# Side-chain swaps in an antibody Fv against a MIP18 family-like protein

The binder covers a patch of loops and helices on a MIP18 family-like domain-containing protein from the TACK group. A glycine-cysteine-proline turn leads into a helix whose exposed face runs from hydrophobic to acidic, and nearby lie a glutamate-bearing loop and several aromatic side chains.

Target sequence: MLFKRGGNFRRVSLRERVVEALKKVYDPEIPINIYDLGLVYGIEVHDSRVKVKMTLTAPGCPMAAYLPALVEEVIRQEVPEAEDVEVEVVWDPPWSPRRVTEEGRKRLKEIFGRDIVDEWIKRVEGGA

Starting Fv: VH: QVQLVQSGAEVKKPGSSVKVSCKASGYDSKFKIISWVRQAPGQGLEYLGYIDLSNGNTNYNEKFKGRVTITADKSTSTAYMELSSLRSEDTAVYYCARDRLEDGTYYGLDVWGQGTMVTVSS VL: DVVMTQSPLSLPVTLGQPASISCRSSQSLESLMGTSYLNWFQQRPGQSPRRLIYKASNRDSGVPDRFSGSGSGTDFTLKISRVEAEDVGVYYCMQELHWPPTFGQGTKLEIK

The predicted pose of the binder on its target:
Amino acid sequence: MLFKRGGNFRRVSLRERVVEALKKVYDPEIPINIYDLGLVYGIEVHDSRVKVKMTLTAPGCPMAAYLPALVEEVIRQEVPEAEDVEVEVVWDPPWSPRRVTEEGRKRLKEIFGRDIVDEWIKRVEGGA
Amino acid sequence: QVQLVQSGAEVKKPGSSVKVSCKASGYDSKFKIISWVRQAPGQGLEYLGYIDLSNGNTNYNEKFKGRVTITADKSTSTAYMELSSLRSEDTAVYYCARDRLEDGTYYGLDVWGQGTMVTVSS
Amino acid sequence: DVVMTQSPLSLPVTLGQPASISCRSSQSLESLMGTSYLNWFQQRPGQSPRRLIYKASNRDSGVPDRFSGSGSGTDFTLKISRVEAEDVGVYYCMQELHWPPTFGQGTKLEIK
Repeated sequence: MLFKRGGNFRRVSLRERVVEALKKVYDPEIPINIYDLGLVYGIEVHDSRVKVKMTLTAPGCPMAAYLPALVEEVIRQEVPEAEDVEVEVVWDPPWSPRRVTEEGRKRLKEIFGRDIVDEWIKRVEGGA
Repeated sequence: QVQLVQSGAEVKKPGSSVKVSCKASGYDSKFKIISWVRQAPGQGLEYLGYIDLSNGNTNYNEKFKGRVTITADKSTSTAYMELSSLRSEDTAVYYCARDRLEDGTYYGLDVWGQGTMVTVSS
Repeated sequence: DVVMTQSPLSLPVTLGQPASISCRSSQSLESLMGTSYLNWFQQRPGQSPRRLIYKASNRDSGVPDRFSGSGSGTDFTLKISRVEAEDVGVYYCMQELHWPPTFGQGTKLEIK
């Protein structure tokens, strides 16, 4: 089963399948998937090679090695057409809670009963 | 029961390199992360860096940039720490320790190796 | 790097009496979810460090309940309710929210 180049899969492209896989990967602390959390900075697809650029919510060591390895594993499992998967962690720009998607913000509000993303924005940008 | 077994003590001259091994046994976690920490005689603990045994990804304390290299042999569940351009102040006990990542939960430095004494003297 | 400052550095204690060790960080160790990433280690003479407490207040399996951790943000405490002879050693706090992980200077607990 071979992926075709992007145009042939405009409804279900290799990139879109990678996005669906990323939505199955959850942050170990924050209870939403890493795509909706805004941790994915980019997805590059060339033939059957996939490169994901991502970051973490803080430049902290506990999570730095875990998530990239899990992302790679989940993509390989969920997108077997991806013959080569590379996950790169970047720190610039630093993650901001403003990167949380509308769906992520909605889900967090449902889980916590309040607009926790707004609270994070105030904390990070207001020095609190 | 998880055990981390390290290679034996070493005596080295300034300017040389040392490579310490750390073999994990009884370890069946899906994601295996080995950290390296050192302790100079009578002093506190200093973090060097880590490696993820599953994919070889590393990160290093900037203090040791260019001098420390952490590698792994996935087939033997063994991590290696190499410190180059040795100085007398690198004399220390070098420990490996496990960072466990299971089911999205991080458990830092919960199992330690026995330590490897590295003595750097002229 | 985040500086971890322990107090006291030397702690002589009478058997059966309580002991308390302070650890302060130069930056908050609180994640966005409110978890404090602060660990406590015990190093008995001639041995490797042993983790006692993780995430500020969670006691590791096999650690006696006379050990407890508390605190949040930048100010943390390890308490031993009744010191026993086997508790002699050096105690370290460690943060693991900010890269690189950093340790306090250590507190040497001795029996008077």

All structures and binding outcomes here are computational predictions, not measurements. Binder residues carry H: (heavy chain) or L: (light chain), and target residues have no prefix. Numbering runs sequentially along each chain. Each variant is compared with the parent, the best design so far.

## Variant 1: H:I33V, H:Y106L, L:S31F, L:L97R

H:Ile33 rests on Ala65, and H:Tyr106 on Pro62 and Met63. L:Ser31 hydrogen bonds to Glu29, while L:Leu97 bonds backbone to backbone with Gly60. Predicted affinity is far lower, so the starting design remains the parent.

The variant cannot be placed reliably on the target. Phenylalanine lacks serine's hydrogen-bonding hydroxyl, a plausible cost, but any of the swaps could contribute.

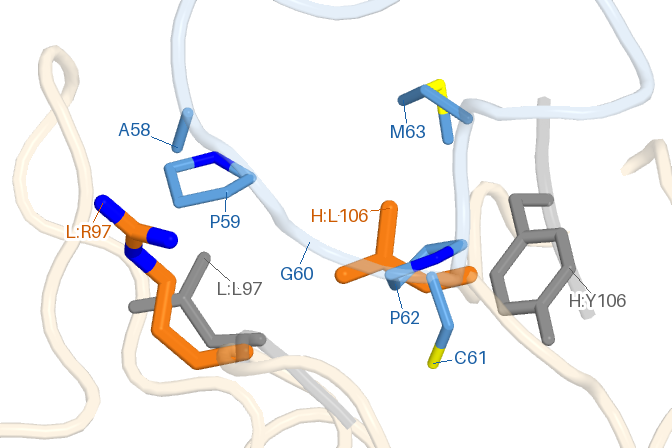
H:Y106L and L:L97R are overlaid on the parent's pose near Gly60, Pro62 and Met63, with old side chains gray, new ones orange and target residues blue. These views use one predicted model apiece and draw its polar contacts as dashes; the description keeps to bonds found in a majority of the models.

## Variant 2: H:L101F, H:G104H

In CDR-H3, H:Leu101 lies against Tyr66 and H:Gly104 grazes Pro28. The pair is predicted to improve binding, and this variant becomes the parent.

H:Phe101 keeps Tyr66 and also reaches Pro28, whereas H:His104 still only grazes that proline. Aromatic rings fit well against proline and tyrosine, making phenylalanine the likelier contributor, though neither swap is tested alone.

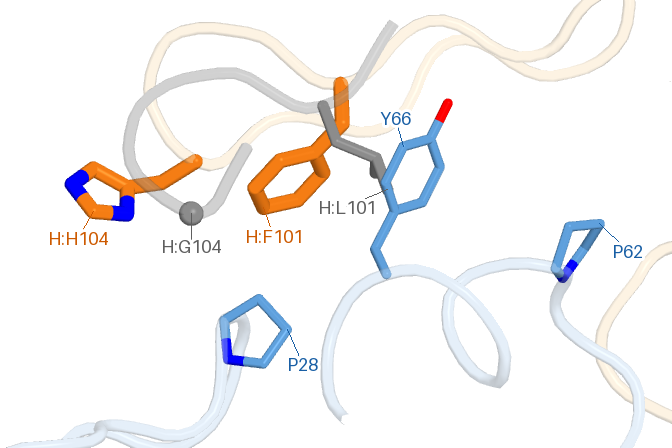
H:L101F and H:G104H are shown with Pro28, Pro62 and Tyr66.

## Variant 3: H:F31W, L:Y37M

In this parent, H:Phe31 of CDR-H1 contacts Tyr66, and L:Tyr37 of CDR-L1 brushes Glu29, Cys61 and Met63. These swaps are expected to hurt and are dropped.

H:Trp31 adds Ala69, but L:Met37 retains only a faint touch on Cys61, and a backbone hydrogen bond from L:Glu30 to Arg123 disappears. The light-chain losses may outweigh anything the larger ring offers.

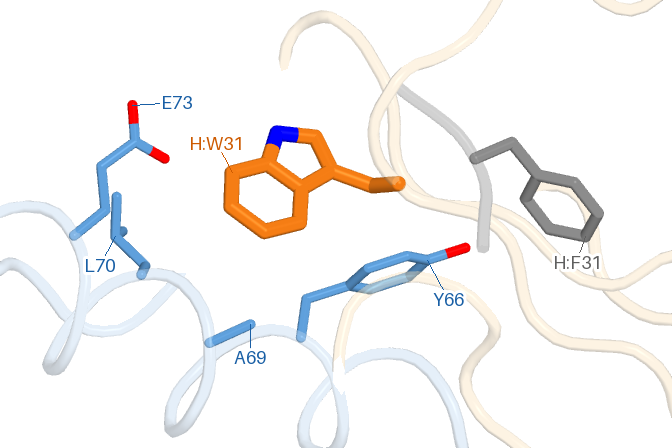
H:F31W appears beside Tyr66, Ala69, Leu70 and Glu73.

## Variant 4: H:I33V, H:Y50I, L:E96Y, L:W99I

H:Ile33 touches Ala65 and Tyr66, and H:Tyr50 touches Ala65. In CDR-L3, L:Glu96 meets Pro62 and shares a backbone hydrogen bond with Cys61, while L:Trp99 covers Gly60. Predicted affinity is lower, and the parent stands.

H:Val33 keeps only Tyr66, H:Ile50 moves to Pro62, and L:Ile99 stays on Gly60. L:Tyr96 loses the hydrogen bond and merely skims the turn. Uncovering Ala65 and loosening the turn could both matter.

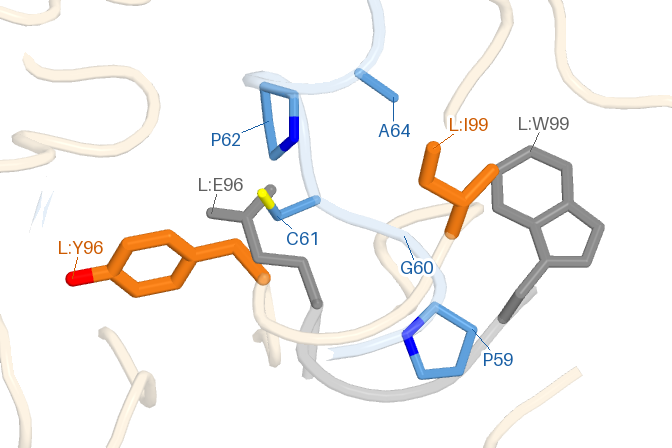
L:W99I and L:E96Y are drawn with Pro59, Gly60, Cys61 and Pro62.

## Variant 5: H:F31G, L:M33K

H:Phe31 leans on Tyr66, and L:Met33 nestles among Glu29, Ile30, Phe112 and Trp120. The swaps are predicted to impair binding severely, and neither is kept.

No dependable pose emerges. Glycine removes a whole ring, and lysine brings a charge to a largely hydrophobic site, for which nearby Glu29 may not compensate.

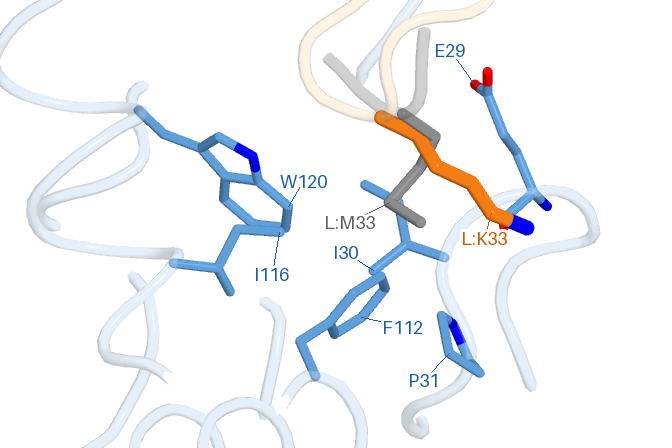
L:M33K is shown among Glu29, Ile30, Phe112 and Trp120.

## Variant 6: H:K30V, L:W99D

H:Lys30 has no stable target contact in this parent, and L:Trp99 lies over Gly60. The variant has lower predicted affinity and is set aside.

H:Val30 is likewise unengaged, and L:Asp99 only brushes Pro59 and Gly60. Glycine leaves its backbone exposed, and a broad ring probably covers that surface better than a small carboxylate.

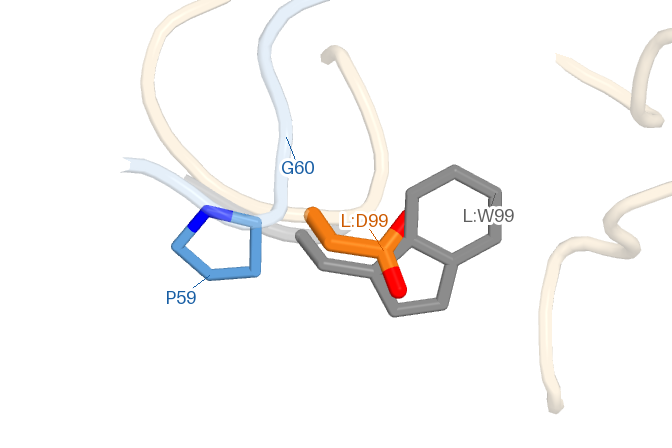
L:W99D appears next to Pro59 and Gly60.

## Variant 7: H:I33F, H:S54Y, H:D99F, H:T105I

H:Ile33 contacts Ala65 and Tyr66, and H:Ser54 grazes Ala69. H:Asp99 makes a backbone hydrogen bond to Tyr66, while H:Thr105 has no lasting partner on the target. Together the swaps are expected to help, and all pass into the new parent.

H:Phe33 sits on Ala65, and H:Phe99 on Pro62 and Ala65. H:Tyr54 and H:Ile105 make no consistent contact. Elsewhere, H:His104 gains a hydrogen bond to Tyr66 and L:Trp99 reaches Cys61. Alanine's small side chain plausibly leaves room for the new rings, although credit belongs to the whole set.

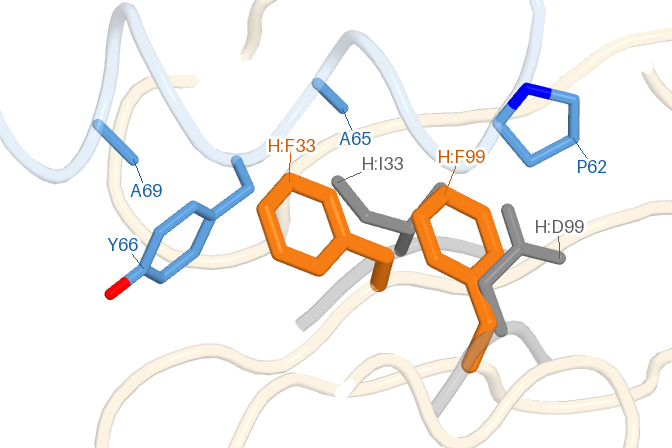
H:I33F and H:D99F are drawn with Pro62, Ala65, Tyr66 and Ala69.

## Variant 8: H:F31L, H:D52I

H:Phe31 now spans Tyr66, Ala69 and Leu70, and H:Asp52 of CDR-H2 lightly touches Ala69. Predicted affinity falls, leaving the parent in place.

H:Leu31 holds only Ala69, and H:Ile52 skims Ala65. H:Tyr54 gains Ala69, but the parent's salt bridge between H:Lys30 and Glu73 is lost, as are the H:His104 bond to Tyr66 and the L:Trp99 contact with Cys61. Leucine seems too small to span this helix face.

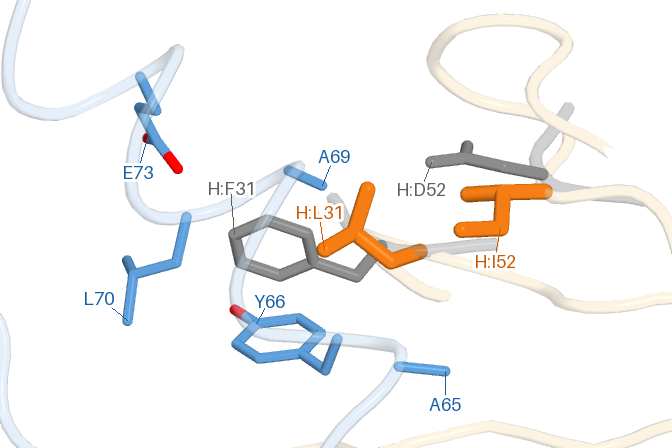
H:F31L and H:D52I are shown along Ala65, Tyr66, Ala69, Leu70 and Glu73.

## Variant 9: H:F31L, H:K32L

H:Phe31 covers Tyr66, Ala69 and Leu70, while its neighbor H:Lys32 has no regular target contact. This pairing is predicted to impair binding and is discarded.

H:Leu31 keeps just Tyr66, and H:Leu32 remains unengaged. L:Leu97 picks up Ala58, but H:Phe101 leaves Met63 and the H:Lys30 salt bridge breaks again. That repeated loss suggests the H:Phe31 ring helps position CDR-H1.

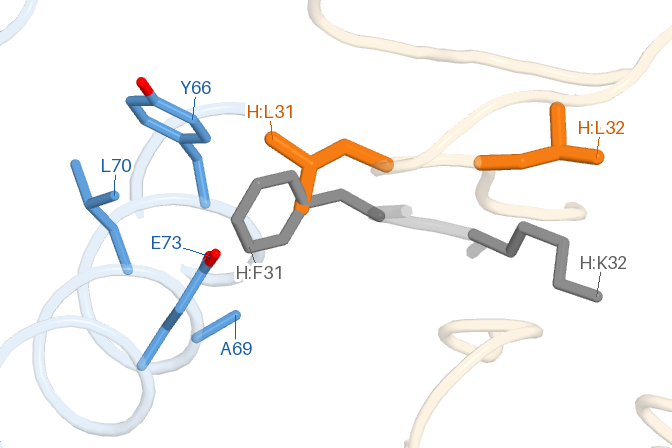
H:F31L and H:K32L appear with Tyr66, Ala69, Leu70 and Glu73.

## Variant 10: H:F99Y, L:W99A

H:Phe99 presses on Pro62 and Ala65, and L:Trp99 stretches across Gly60, Cys61 and Pro62. Replacing them is expected to hurt, so both stay.

H:Tyr99 keeps Pro62 but loses Ala65, and L:Ala99 has only glancing contact with Pro59, Gly60 and Cys61. Stripping the indole from the turn is a likely cost, and the added hydroxyl may also suit this nonpolar spot poorly.

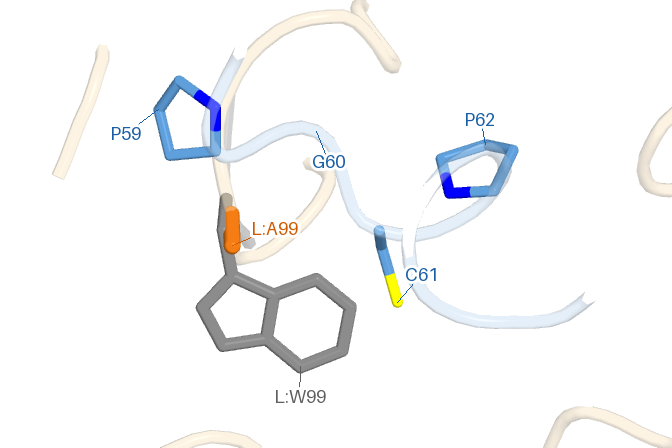
L:W99A is drawn beside Pro59, Gly60, Cys61 and Pro62.

## Variant 11: H:F31I, H:Y50V

H:Phe31 lies across Tyr66, Ala69 and Leu70, and H:Tyr50 meets Pro62 and Ala65. Predicted affinity drops steeply, and the parent is retained.

The binder shifts on the target. H:Ile31 disengages and H:Val50 scarcely reaches Pro62. L:Glu30 gains a salt bridge to Arg123, but H:Lys30 loses its bridge to Glu73, H:Phe99 leaves Ala65, and H:His104 no longer bonds to Tyr66. Shorter, branched side chains apparently cannot hold the heavy chain where the rings do.

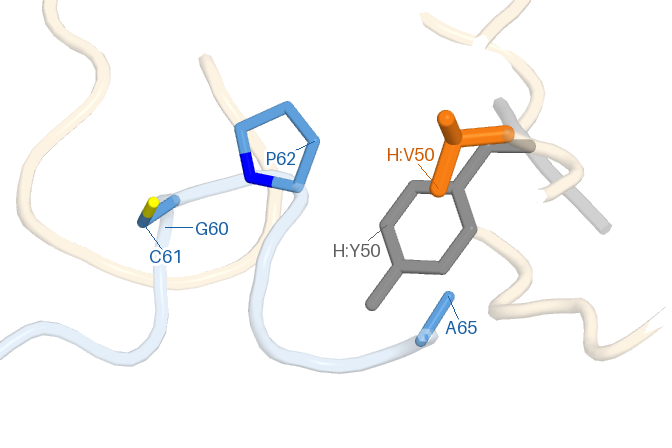
H:Y50V is shown with Gly60, Cys61, Pro62 and Ala65.

## Variant 12: H:Y106L, L:Y37L

H:Tyr106 contacts Pro62 and Met63, and L:Tyr37 contacts Glu29 and Met63. The leucines are predicted to impair binding and are not carried forward.

H:Leu106 keeps both partners, whereas L:Leu37 loses its hold on the target. The H:His104 bond to Tyr66 also goes. Together with variant 3, this suggests that L:Tyr37 supplies useful reach toward Glu29.

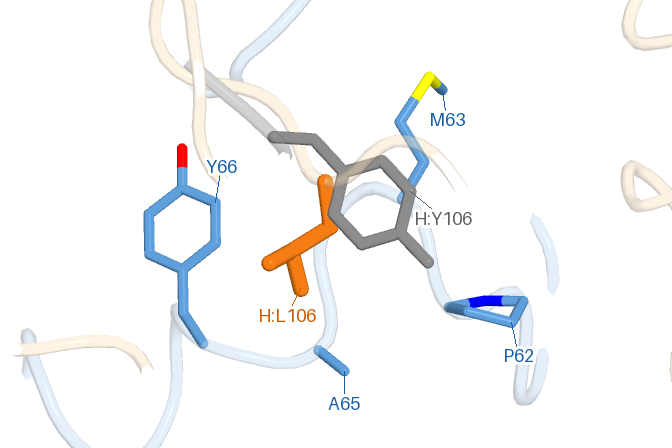
H:Y106L appears near Pro62, Met63, Ala65 and Tyr66.

## Variant 13: H:K30Q, H:Y106S

H:Lys30 lies against Glu73 and forms a salt bridge with it, while H:Tyr106 covers Pro62 and Met63. With predicted affinity lower, the parent is unchanged.

Neither H:Gln30 nor H:Ser106 keeps a stable contact. Glutamine lacks the positive charge and serine offers little hydrophobic surface, so either could explain the loss.

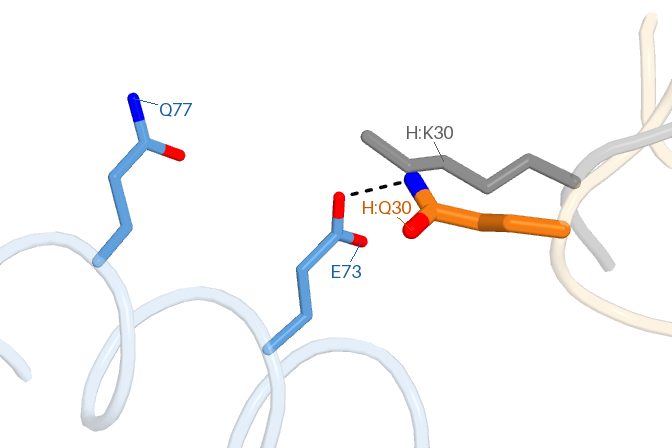
H:K30Q is drawn with Glu73 and Gln77.

## Variant 14: H:K30G, H:F31V, H:F101W, H:Y106W

H:Lys30 pairs with Glu73, and H:Phe31 covers Tyr66, Ala69 and Leu70. H:Phe101 touches Met63 and Tyr66, and H:Tyr106 touches Pro62 and Met63. The combination is expected to hurt and is dropped.

H:Gly30 and H:Val31 both disengage. H:Trp101 keeps only Tyr66, and H:Trp106 only Pro62. The H:His104 bond to Tyr66 and the L:Trp99 contact with Cys61 also vanish. The bigger CDR-H3 rings find no new partners, so they probably cannot offset the CDR-H1 losses.

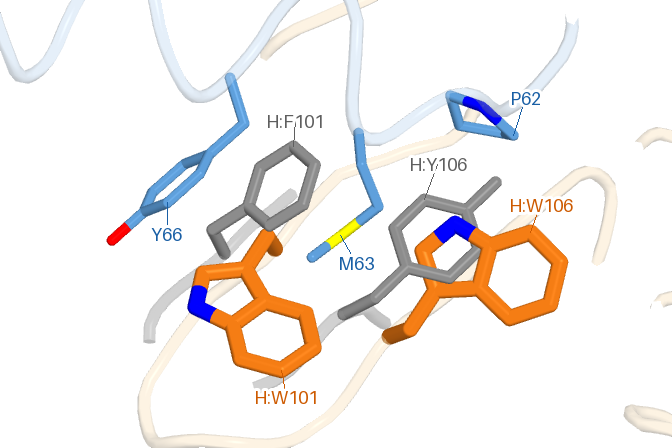
H:F101W and H:Y106W are shown beside Pro62, Met63 and Tyr66.

## Variant 15: H:N55R, H:Y106V

H:Asn55 of CDR-H2 just reaches Glu72, and H:Tyr106 rests on Pro62 and Met63. Predicted affinity is higher, making this variant the parent.

H:Arg55 lies along Ala69 and Glu72 and forms a salt bridge with Glu73, while H:Val106 touches Pro62 and Tyr66. H:Phe33 gains Ala69, and H:Tyr50 and H:Phe99 gain Cys61, although H:Phe101 leaves Met63 and H:His104 loses its bond to Tyr66. A long cation suits the acidic end of the helix, and valine may let its neighbors settle closer, but the two effects are not separated.

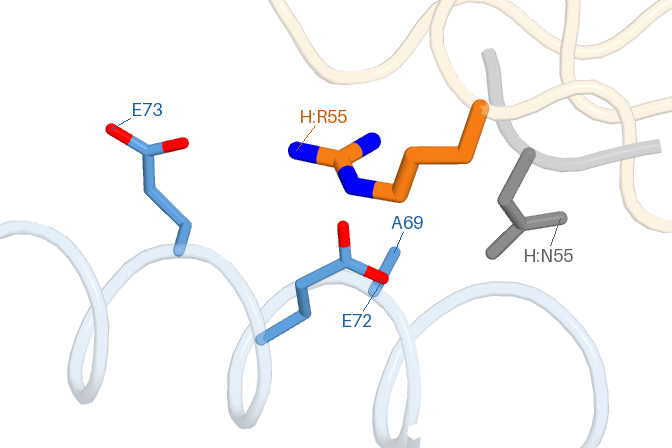
H:N55R appears with Ala69, Glu72 and Glu73.

## Variant 16: H:D52I, H:V106Y

H:Asp52 grazes Ala69, and H:Val106 sits against Pro62 and Tyr66. These swaps are predicted to impair binding greatly, and neither is adopted.

H:Ile52 skims Ala65, and the restored H:Tyr106 hardly meets Pro62. H:Phe31 loses Glu73, H:Phe33 loses Ala69, and H:Tyr50 loses Cys61. Tyrosine sits well in earlier parents but may no longer fit this arrangement. H:D52I, also present in variant 8, could equally be responsible.

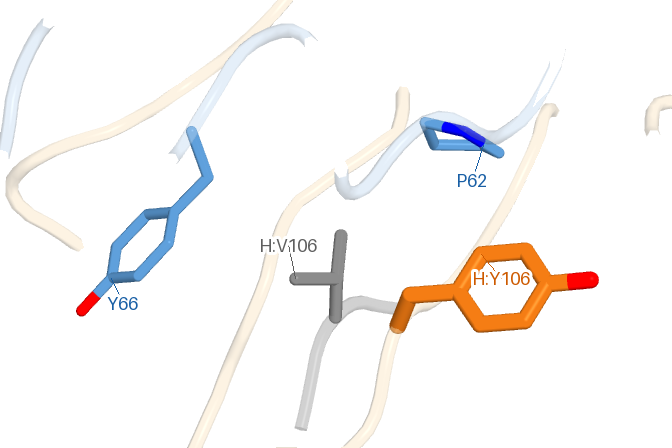
H:V106Y is drawn next to Pro62 and Tyr66.

## The resulting design

Variant 15 is the best overall, with predicted affinity far higher than the start and a confidently modelled interface. It carries H:I33F, H:S54Y, H:N55R, H:D99F, H:L101F, H:G104H, H:T105I and H:Y106V, with the light chain unchanged.

Final Fv: VH: QVQLVQSGAEVKKPGSSVKVSCKASGYDSKFKFISWVRQAPGQGLEYLGYIDLYRGNTNYNEKFKGRVTITADKSTSTAYMELSSLRSEDTAVYYCARFRFEDHIVYGLDVWGQGTMVTVSS VL: DVVMTQSPLSLPVTLGQPASISCRSSQSLESLMGTSYLNWFQQRPGQSPRRLIYKASNRDSGVPDRFSGSGSGTDFTLKISRVEAEDVGVYYCMQELHWPPTFGQGTKLEIK

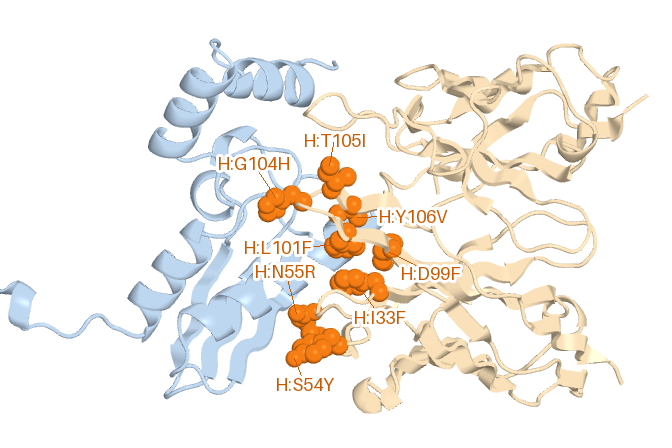
The whole final complex shows the target in pale blue and the binder in pale orange, with side chains that differ from the start as orange spheres.

## What this target wants

Every swap comes with others, so preferences at single positions are inferences. On the hydrophobic stretch from Cys61 to Leu70, the predictions favor aromatic cover from H:Phe31, H:Phe33, H:Tyr50, H:Phe99 and H:Phe101. At the acidic end, they favor the long positive side chains of H:Lys30 and H:Arg55, both paired with Glu73. With H:Arg55 present, compact H:Val106 fits against Pro62 and Tyr66.

In the light chain, the predictions favor keeping the broad ring of L:Trp99 on the turn, beside the backbone bond from L:Leu97 to Gly60. The hydroxyls of L:Ser31, L:Thr35 and L:Tyr37 suit Glu29, and hydrophobic L:Leu32 and L:Met33 suit the aromatic patch around Trp120.

The predictions argue against replacing H:Phe31, shrinking H:Tyr50, L:Tyr37 or L:Trp99, putting a charge in place of L:Met33, and exchanging H:Asp52 for isoleucine. They do not reward bulk for its own sake, since both variants that introduce tryptophan have lower predicted affinity.